One aromatic residue stands out in this binding site: a phenylalanine in a target loop, which both chains of the starting antibody touch. The target is UPF0102 protein IAD51_02480 from Candidatus Limadaptatus, and the binder is an antibody Fv. The structures and the changes in binding are all computed by scoring modelled interfaces; none is measured.

Target: MNRRAAGYIAEELAARRLEKDGYRILARNEKCAGVEVDIIAAEGGDLVFAEVKASSSEFASPAEHITREQRRRYVRAAKAYVQAHSLFGVNVRFDAVEVRDGAVTVIRGAFDAEG

Starting design: VH: QVQLVESGGGVVQPGRSLRLSCAASGFTFSSYAMHWVRQTTGKGLEWVAIISSNGGNKYYADSVKGRLTISRDNSKNTLYLQMNSLRVEDTALYYCARAIKIDIFDRGIFDIWGQGTMVTVSS VL: DIQMTQSPSTLSASVGDRVTITCRASQSISSWLAWYQQKPGKAPNLLIYKASTLQSGVPSRFSGSGSGTEFTLTISSLQPDDFATYYCQQLHKLWTFGQGTRVEIK

A model of the two together, with the target as the first chain:
């Protein structure tokens, strides 16, 4: 299995887990203001931007490695998506989905837009 | 029965402040985005501000940015509009309004309105 | 800002008449348009959203059509309860209202 197929499998596992948890997938690999967002979804009335992190390391949590620059990029993408789809005033949330050896962990509200 | 009741309007001089309140009943207030919309002489409608259902997102019309602040207390089913540095052009009947839901998202289409509270700003 | 222009500003009509009100957007808003009715001393009342979808409880004599920049509200047979002011509203980029159309007794 090549690395591109492995990355595709991780995103599929993440998407299936989110759907099982009650998320409605709106877009995948969507480019918003030059930023590619892994998964955009609706859950509980929230507009959710989810990053999928795959890891084979048992000693590090991929969600804990979401950098300040990644946060800024996702905030920029969220603003662009909201404007393009007339979703003004909708609650926005940023989630992380860790995929480790086929196991999926969803971290709701993994980061905020710095207040 | 679903109801919105505004209060806090009055006559004030330019530069002064007012706080408007909107009491909601008959529906799950915390599940809806809420708006303020005002109507001026000649019956023109102008959108003023929106707050998301959990209070996390707020947007304002350019004419009121930096002077008016929307907020909500979901535990009290109450929407607020803090109005600072009031100007004569802020004179209007102020409505609170509930946003309709389309495809699980709140949109700026207003299915429930209060009867309004009058704000008059004059010297 | 997207400006909404309604025409006519005032319309005189008799009970039973077919009434048409036009709303034009300064740029395309797709079908992101709503119509409201307002009677004197009352708050606005939602009639139509997404250009043509009738709100629950609104009589079938009301209909909406259009997309892009030109929209119409039609009342097929005017009733006494329909003498009011009508507003269009775009929701493509934030929210703006038309100036209103007052429908009065001829």
């Amino acid at each position: 299995m090549n690395r591109r197929a492995a990355g595709y499998i991780a995103e599929e596992l993440a998407a299936r887990r989110l759907e099982k948890d009650g998320y409605r997938i709106l877009a995948r690999n969507e480019k918003c203001a030059g930023v590619e967002v892994d998964i955009i979804a609706a859950e509980g009335g929230d507009l959710v931007f989810a990053e999928v992190k795959a890891s084979s390391s048992e000693f590090a949590s991929p969600a804990e490695h979401i950098t300040r620059e990644q946060r800024r990029r996702y905030v920029r993408a969220a603003k662009a998506y909201v404007q393009a789809h007339s979703l003004f005033g909708v609650n926005v949330r940023f989630d992380a989905v860790e995929v480790r050896d086929g196991a999926v962990t969803v971290i709701r509200g993994a980061f905020d837009a710095e207040g | 029965q679903v109801q919105l009741v505004e209060s806090g309007g009055g006559v004030v001089q330019p530069g002064r402040s007012l706080r408007l309140s909107c009491a909601a009943s008959g529906f799950t207030f915390s599940s809806y985005a809420m708006h303020w919309v005002r109507q001026t002489t000649g019956k023109g409608l102008e959108w003023v501000a929106i707050i998301s259902s959990n209070g996390g997102n707020k947007y304002y019309a350019d004419s009121v940015k930096g002077r008016l602040t929307i907020s909500r207390d979901n535990s009290k089913n109450t929407l607020y509009l803090q109005m600072n540095s009031l100007r004569v052009e802020d004179t209007a009947l102020y409505y609170c309004a509930r946003a309709i839901k389309i495809d699980i998202f709140d949109r700026g289409i207003f299915d429930i309105w209060g009867q309004g509270t009058m704000v008059t700003v004059s010297s | 800002d997207i400006q909404m222009t309604q025409s006519p500003s005032t319309l005189s009509a008799s009970v039973g008449d077919r009434v048409t009100i036009t709303c034009r957007a300064s740029q395309s808003i797709s079908s992101w348009l709503a119509w409201y009715q307002q009677k004197p001393g009352k708050a606005p009342n939602l009639l139509i959203y997404k250009a043509s979808t009738l709100q629950s409880g609104v009589p079938s004599r009301f209909s909406g059509s259009g997309s892009g920049t030109e929209f119409t509200l039609t009342i097929s047979s005017l009733q006494p309860d329909d003498f009011a002011t009508y507003y269009c509203q775009q929701l493509h980029k934030l929210w703006t209202f038309g100036q209103g159309t007052r429908v009065e007794i001829k």

Numbering runs sequentially along each chain. The phenylalanine is F88, in the target loop S86 to N91. Hydrophobic L26, A42, L47 and V90 lie nearby, and polar N91 closes the loop.

In the starting model, VH covers most of this ground. In CDR-H2, I50 and S52 rest on G89, S52, S53 and N54 hydrogen-bond with N91, the N57 side chain bonds to the backbone of V90, and Y59 lies against F88. In CDR-H3, F105 sits among L26, A42, L47, L87 and V90, while the R107 side chain bonds to the backbone of H85 and S86. VL adds L94 and W95 against F88, and the backbone of H92 bonds to S86.

Each mutant below carries one or two edits to the best design so far, the incumbent.

## S52L + F105P in VH

What happens when S52 in CDR-H2 becomes leucine and F105 in CDR-H3 becomes proline?

Result: the mutant is predicted to bind worse, so the incumbent stays. S52 touches G89 and N91 and hydrogen-bonds with N91; F105 fills the hydrophobic patch. The model gives no reliable placement for the new residues. A likely reason is that leucine cannot make the serine's hydrogen bond and proline lacks the aromatic ring, though the pair cannot be separated.

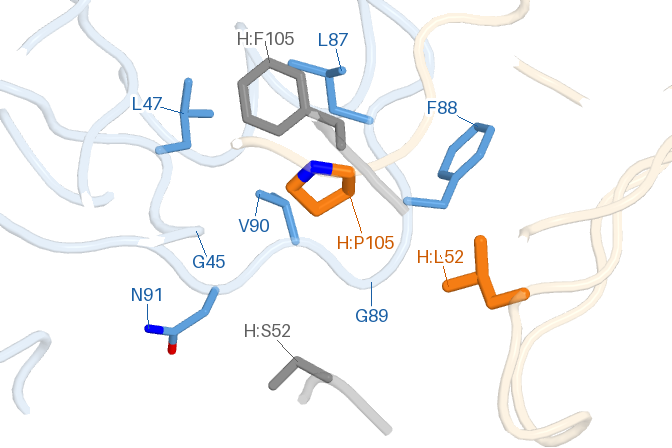
S52L and F105P in VH near target residues L47, L87, F88, G89 and N91, with the old side chains gray, the new ones orange and the target's blue. The close-ups each come from a single predicted structure, whose polar contacts are dashed; the text goes by what most predictions agree on, which may be fewer bonds.

## I50D in VH + H92Q in VL

Can CDR-H2 take an aspartate at position 50 while CDR-L3 takes a glutamine at position 92?

Result: worse binding is predicted, and the incumbent is kept. I50 rests on G89, and H92 bonds to S86 through its own backbone. Neither replacement is placed with confidence. Aspartate swaps a greasy side chain for a charged one, which may be the costlier change, but the joint test cannot show that.

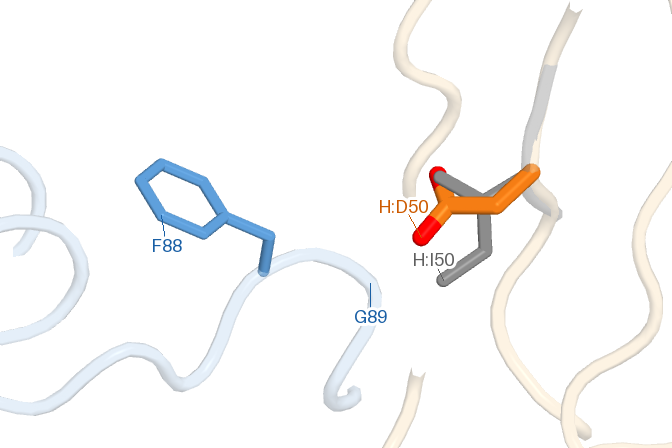
I50D in VH, laid onto the earlier design's pose, beside target residues F88 and G89.

## N57Q in VH + W32F in VL

Does a longer amide at position 57 of CDR-H2, paired with a smaller aromatic at position 32 of CDR-L1, help or hurt?

Result: this mutant is predicted to bind better and becomes the new incumbent, carrying both edits. The N57 side chain had bonded to the backbone of V90; Q57 instead lies against V92. W32 had no steady contact with the target, whereas F32 touches S86. Glutamine's extra length may let it reach V92, but the gain belongs to the pair.

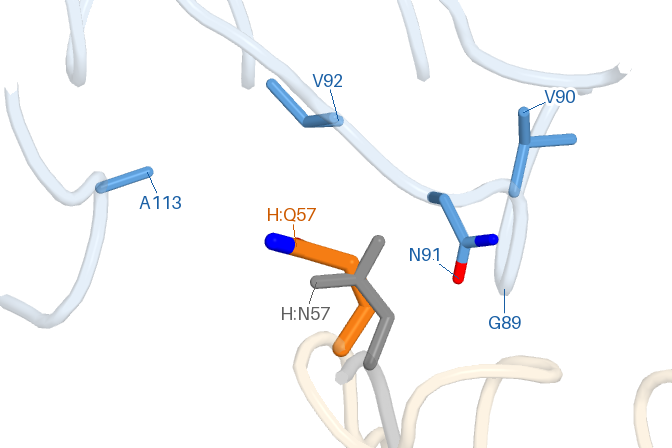
N57Q in VH, with target residues G89, V90, N91 and V92.

## S53V + N54L in VH

What if two neighbouring polar residues of CDR-H2, S53 and N54, both turn hydrophobic?

Result: far worse binding is predicted, and the incumbent holds. In it, S53 hydrogen-bonds with N91 through both backbone and side chain, while N54 adds a backbone bond and rests against the same residue. The mutant's contacts here cannot be read with confidence. Greasy side chains probably suit polar N91 poorly, but this test does not say which edit matters more.

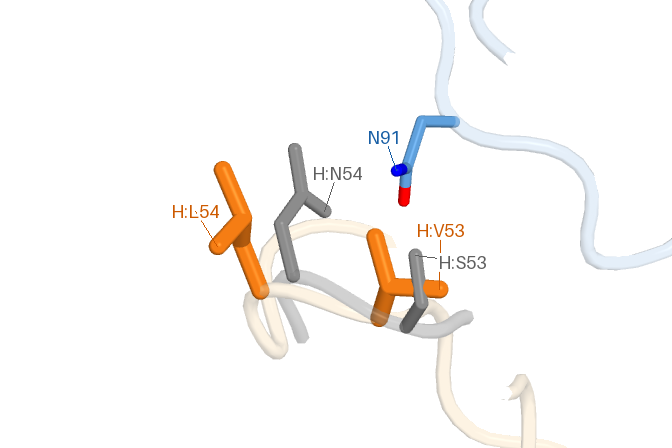
S53V and N54L in VH, laid onto the earlier design's pose, beside target residue N91.

## S52G + Y59T in VH

How much side chain does CDR-H2 need at positions 52 and 59, if serine becomes glycine and tyrosine becomes threonine?

Result: the model expects far weaker binding, so the incumbent remains. S52 touches G89 and N91 and hydrogen-bonds with N91, and Y59 lies against F88. No trustworthy contacts emerge for G52 or T59. Both edits remove useful chemistry, a hydroxyl in one case and an aromatic ring in the other, and the loss plausibly comes from either or both.

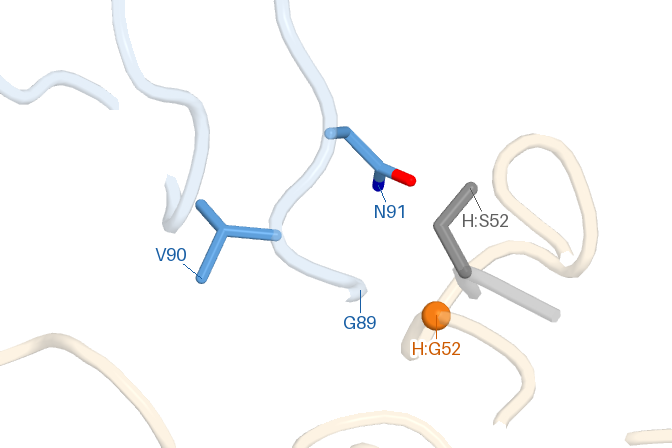
S52G in VH, with target residues G89, V90 and N91.

## L94G in VL

What does the side chain of L94 in CDR-L3 contribute, if glycine takes its place?

Result: this single edit is predicted to make binding far worse, and the incumbent stays. L94 rests on F88; G94 has no steady contact with the target. Glycine has no side chain to offer, so the likely cost is lost hydrophobic cover over F88.

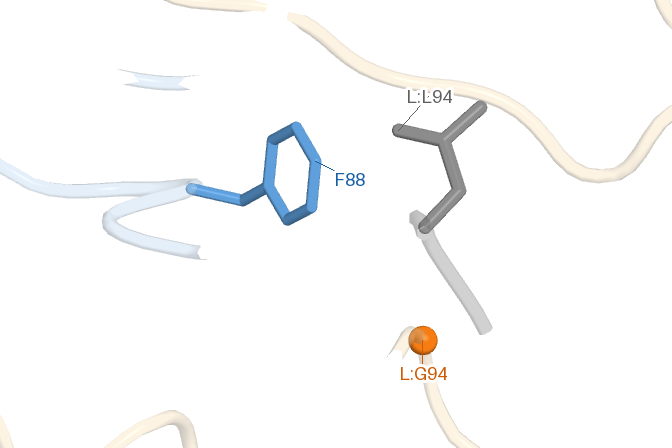
L94G in VL, with target residue F88.

## Y59F in VH + L94V in VL

Are milder changes around the same phenylalanine tolerated, with Y59 losing only its hydroxyl and L94 shrinking to valine?

Result: no; the mutant is predicted to bind far worse, and the incumbent is unchanged. F59 still lies against F88 and also meets V82, but V94 only grazes F88. Elsewhere, A33 and I50 of VH gain contacts with G89 and F88, while F105 loses A42, G45 and L47. Valine's smaller size may matter, yet the contacts do not settle which edit does the damage.

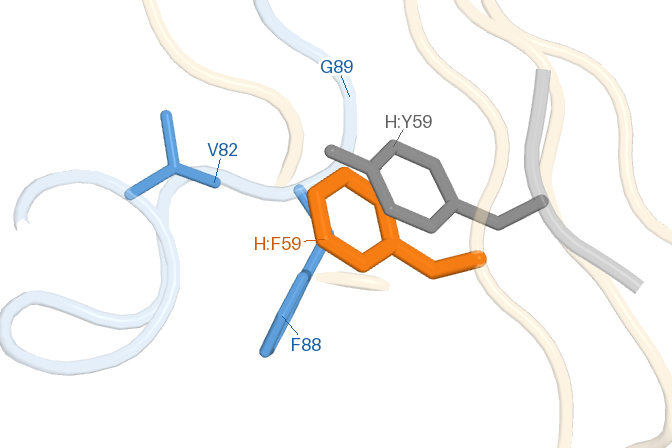
Y59F in VH, with target residues V82, F88 and G89.

## S53T + D106S in VH

Threonine keeps the hydroxyl of S53 in CDR-H2. Is that enough, when D106 in CDR-H3 also becomes serine?

Result: the prediction is worse binding, and the incumbent holds its place. T53 keeps a side-chain hydrogen bond with N91 but not the backbone one. D106 had only a slight contact with V90, and S106 has no steady one. The N54 backbone bond to N91, the Q57 contact with V92 and one R107 bond, to the backbone of S86, also disappear. Threonine's extra bulk may disturb the loop, though D106S could share the blame.

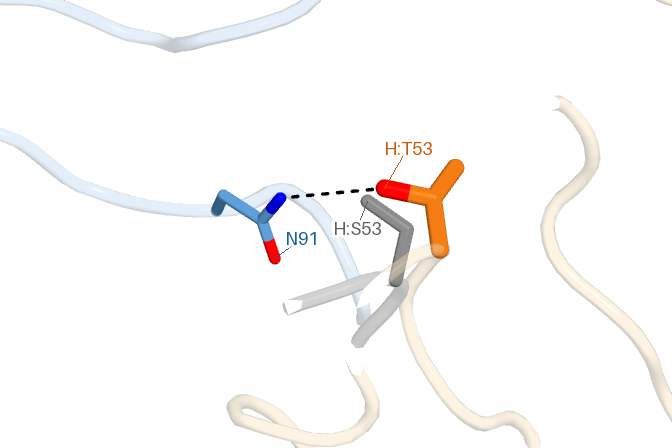
S53T in VH, with target residue N91.

## S53A + Q57E in VH

Now S53 loses its hydroxyl altogether, and Q57 swaps its neutral amide for a negative charge. How does CDR-H2 respond?

Result: far worse binding is predicted, leaving the incumbent in place. S53 makes two kinds of hydrogen bond with N91, and Q57 lies against V92. Neither new residue is modelled reliably. Alanine cannot replace the side-chain bond, and a charge is a poor match for hydrophobic V92; either could contribute.

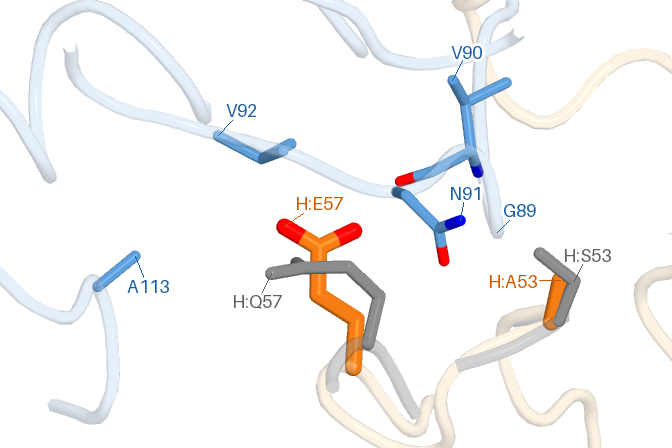
S53A and Q57E in VH, laid onto the earlier design's pose, near target residues V90, N91 and V92.

## N54L in VH

Leucine at position 54 has already appeared beside S53V. What does it do alone?

Result: on its own, the edit is predicted to make binding far worse, so the incumbent stays. N54 bonds to N91 through its backbone and rests against it, and no dependable contact can be assigned to L54. A nonpolar side chain beside polar N91 is the likely problem. N54L is therefore enough by itself for a large predicted loss, while the share due to S53V remains unknown.

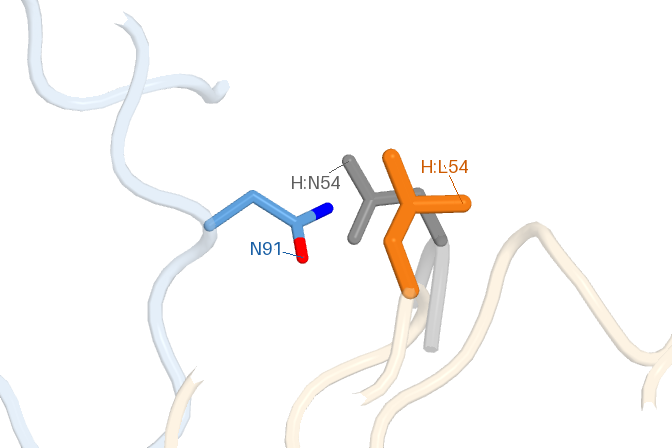
N54L in VH, with target residue N91.

## K93Y in VL

Between H92 and L94 in CDR-L3 sits K93. What if this charged residue becomes aromatic?

Result: better binding is predicted, and K93Y joins the incumbent. K93 made only slight contact with F88, whereas Y93 rests against both F88 and Q83. An aromatic ring probably suits F88 better than a lysine does, and here the credit belongs to a single edit.

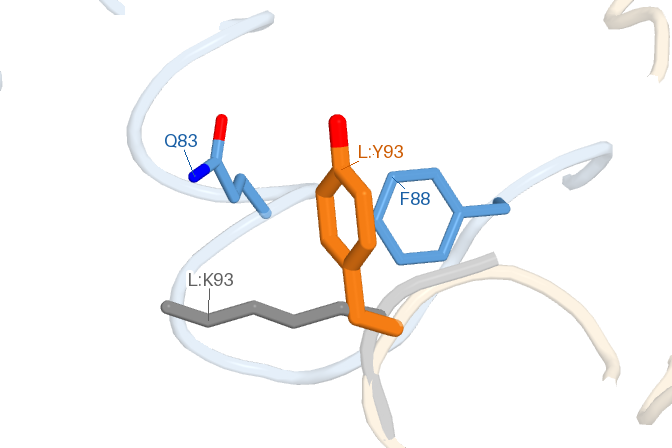
K93Y in VL, with target residues Q83 and F88.

## Y93D in VL

Would a small, negatively charged residue serve at the same position?

Result: it is predicted to bind worse, so Y93 stays in the incumbent. D93 loses Q83 and keeps only a faint touch on F88. Aspartate is charged and lacks a ring, which plausibly makes it a weak partner for F88.

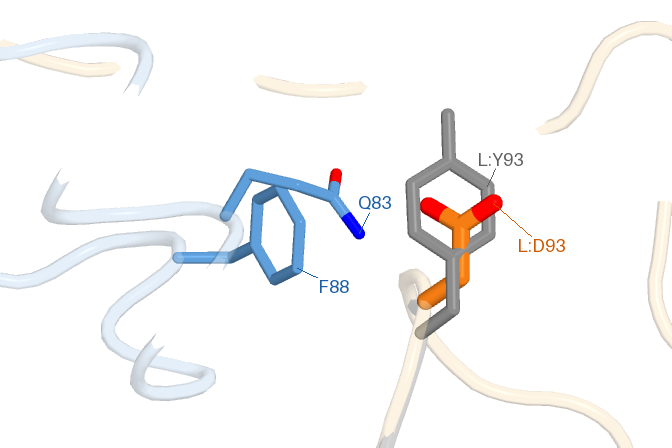
Y93D in VL, with target residues Q83 and F88.

## F105V in VH

Valine is hydrophobic too. Can it stand in for F105 in CDR-H3?

Result: the mutant is predicted to bind worse, and the incumbent keeps F105. The phenylalanine touches L26, A42, G45, L47, L87 and V90; V105 reaches only L87. In VL, F32 also loses S86. The smaller side chain probably leaves much of the hydrophobic patch uncovered.

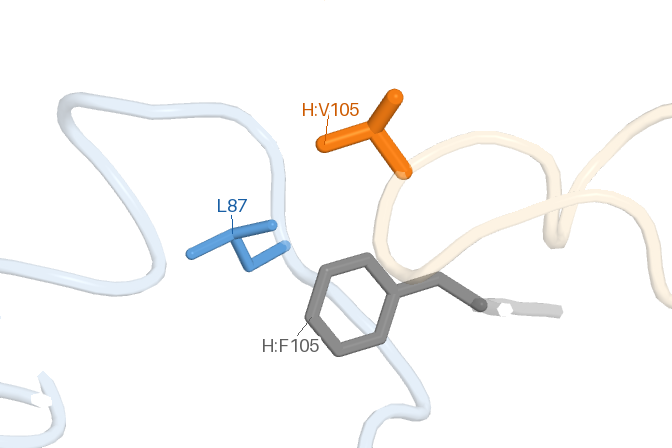
F105V in VH, with the old binder laid onto the new pose, beside target residue L87.

## F110M in VH + F32W in VL

What if F110 in CDR-H3 becomes methionine while position 32 of CDR-L1 returns to tryptophan?

Result: this mutant is predicted to bind better, and both edits enter the incumbent. Neither M110 nor W32 has a steady contact with the target, and W32 gives up the S86 contact. Around them, I104 gains V90 and R107 rests on S86, while F105 lets go of A42, G45 and L47. The contacts do not explain the gain, nor which edit brings it.

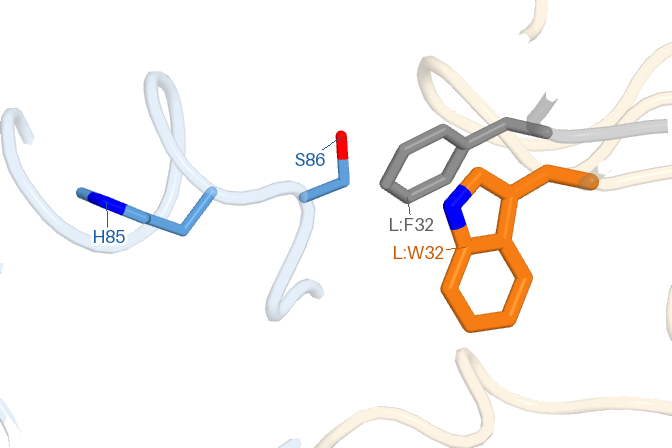
F32W in VL, with target residues H85 and S86.

## The final design

The last incumbent is the overall best, predicted to bind far better than the start. It differs by N57Q and F110M in VH and K93Y in VL; W32 is back to its original identity.

Final design: VH: QVQLVESGGGVVQPGRSLRLSCAASGFTFSSYAMHWVRQTTGKGLEWVAIISSNGGQKYYADSVKGRLTISRDNSKNTLYLQMNSLRVEDTALYYCARAIKIDIFDRGIMDIWGQGTMVTVSS VL: DIQMTQSPSTLSASVGDRVTITCRASQSISSWLAWYQQKPGKAPNLLIYKASTLQSGVPSRFSGSGSGTEFTLTISSLQPDDFATYYCQQLHYLWTFGQGTRVEIK

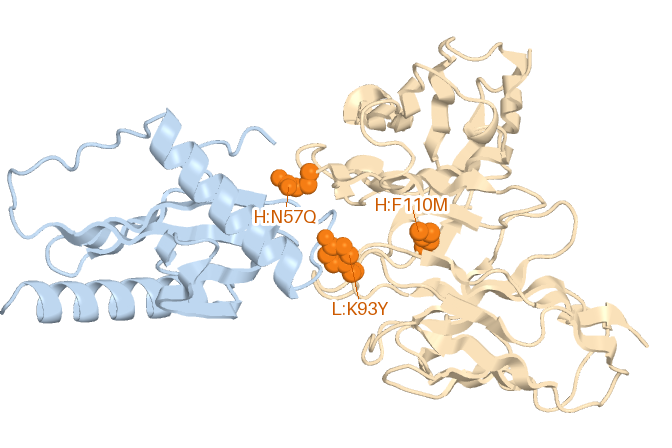
The whole final complex, with the target pale blue, the binder pale orange and the side chains that differ from the start shown as orange spheres.

## What this target wants from a binder

Around F88, the predictions favor hydrophobic and aromatic cover from both chains. L94 of VL should keep its bulk, since glycine alone is very costly, and Y93 does better than lysine or aspartate. Y59 of VH looks worth keeping, though its edits were only tested in pairs. W95 also touches F88 but was never varied.

Facing N91, CDR-H2 should stay polar. N54 has the clearest support. S52 and S53 fit the same pattern, but every edit there came with another. At position 57, glutamine appears in a better pair and glutamate in a far worse one, so a neutral side chain seems the safer choice beside V92.

For the hydrophobic patch, F105 of VH is preferred: valine alone is worse, and proline is worse in a pair. In the final model it rests on L26 and L87, while I104 covers A42, G45 and V90. D103 forms a salt bridge with R24, and R107 bonds to the backbone of H85; neither was varied.

Avoid shrinking the side chains over F88 or the patch, placing greasy residues against N91, and putting a negative charge at VL position 93. I50D also counts against acid beside G89, though less surely, because H92Q came with it.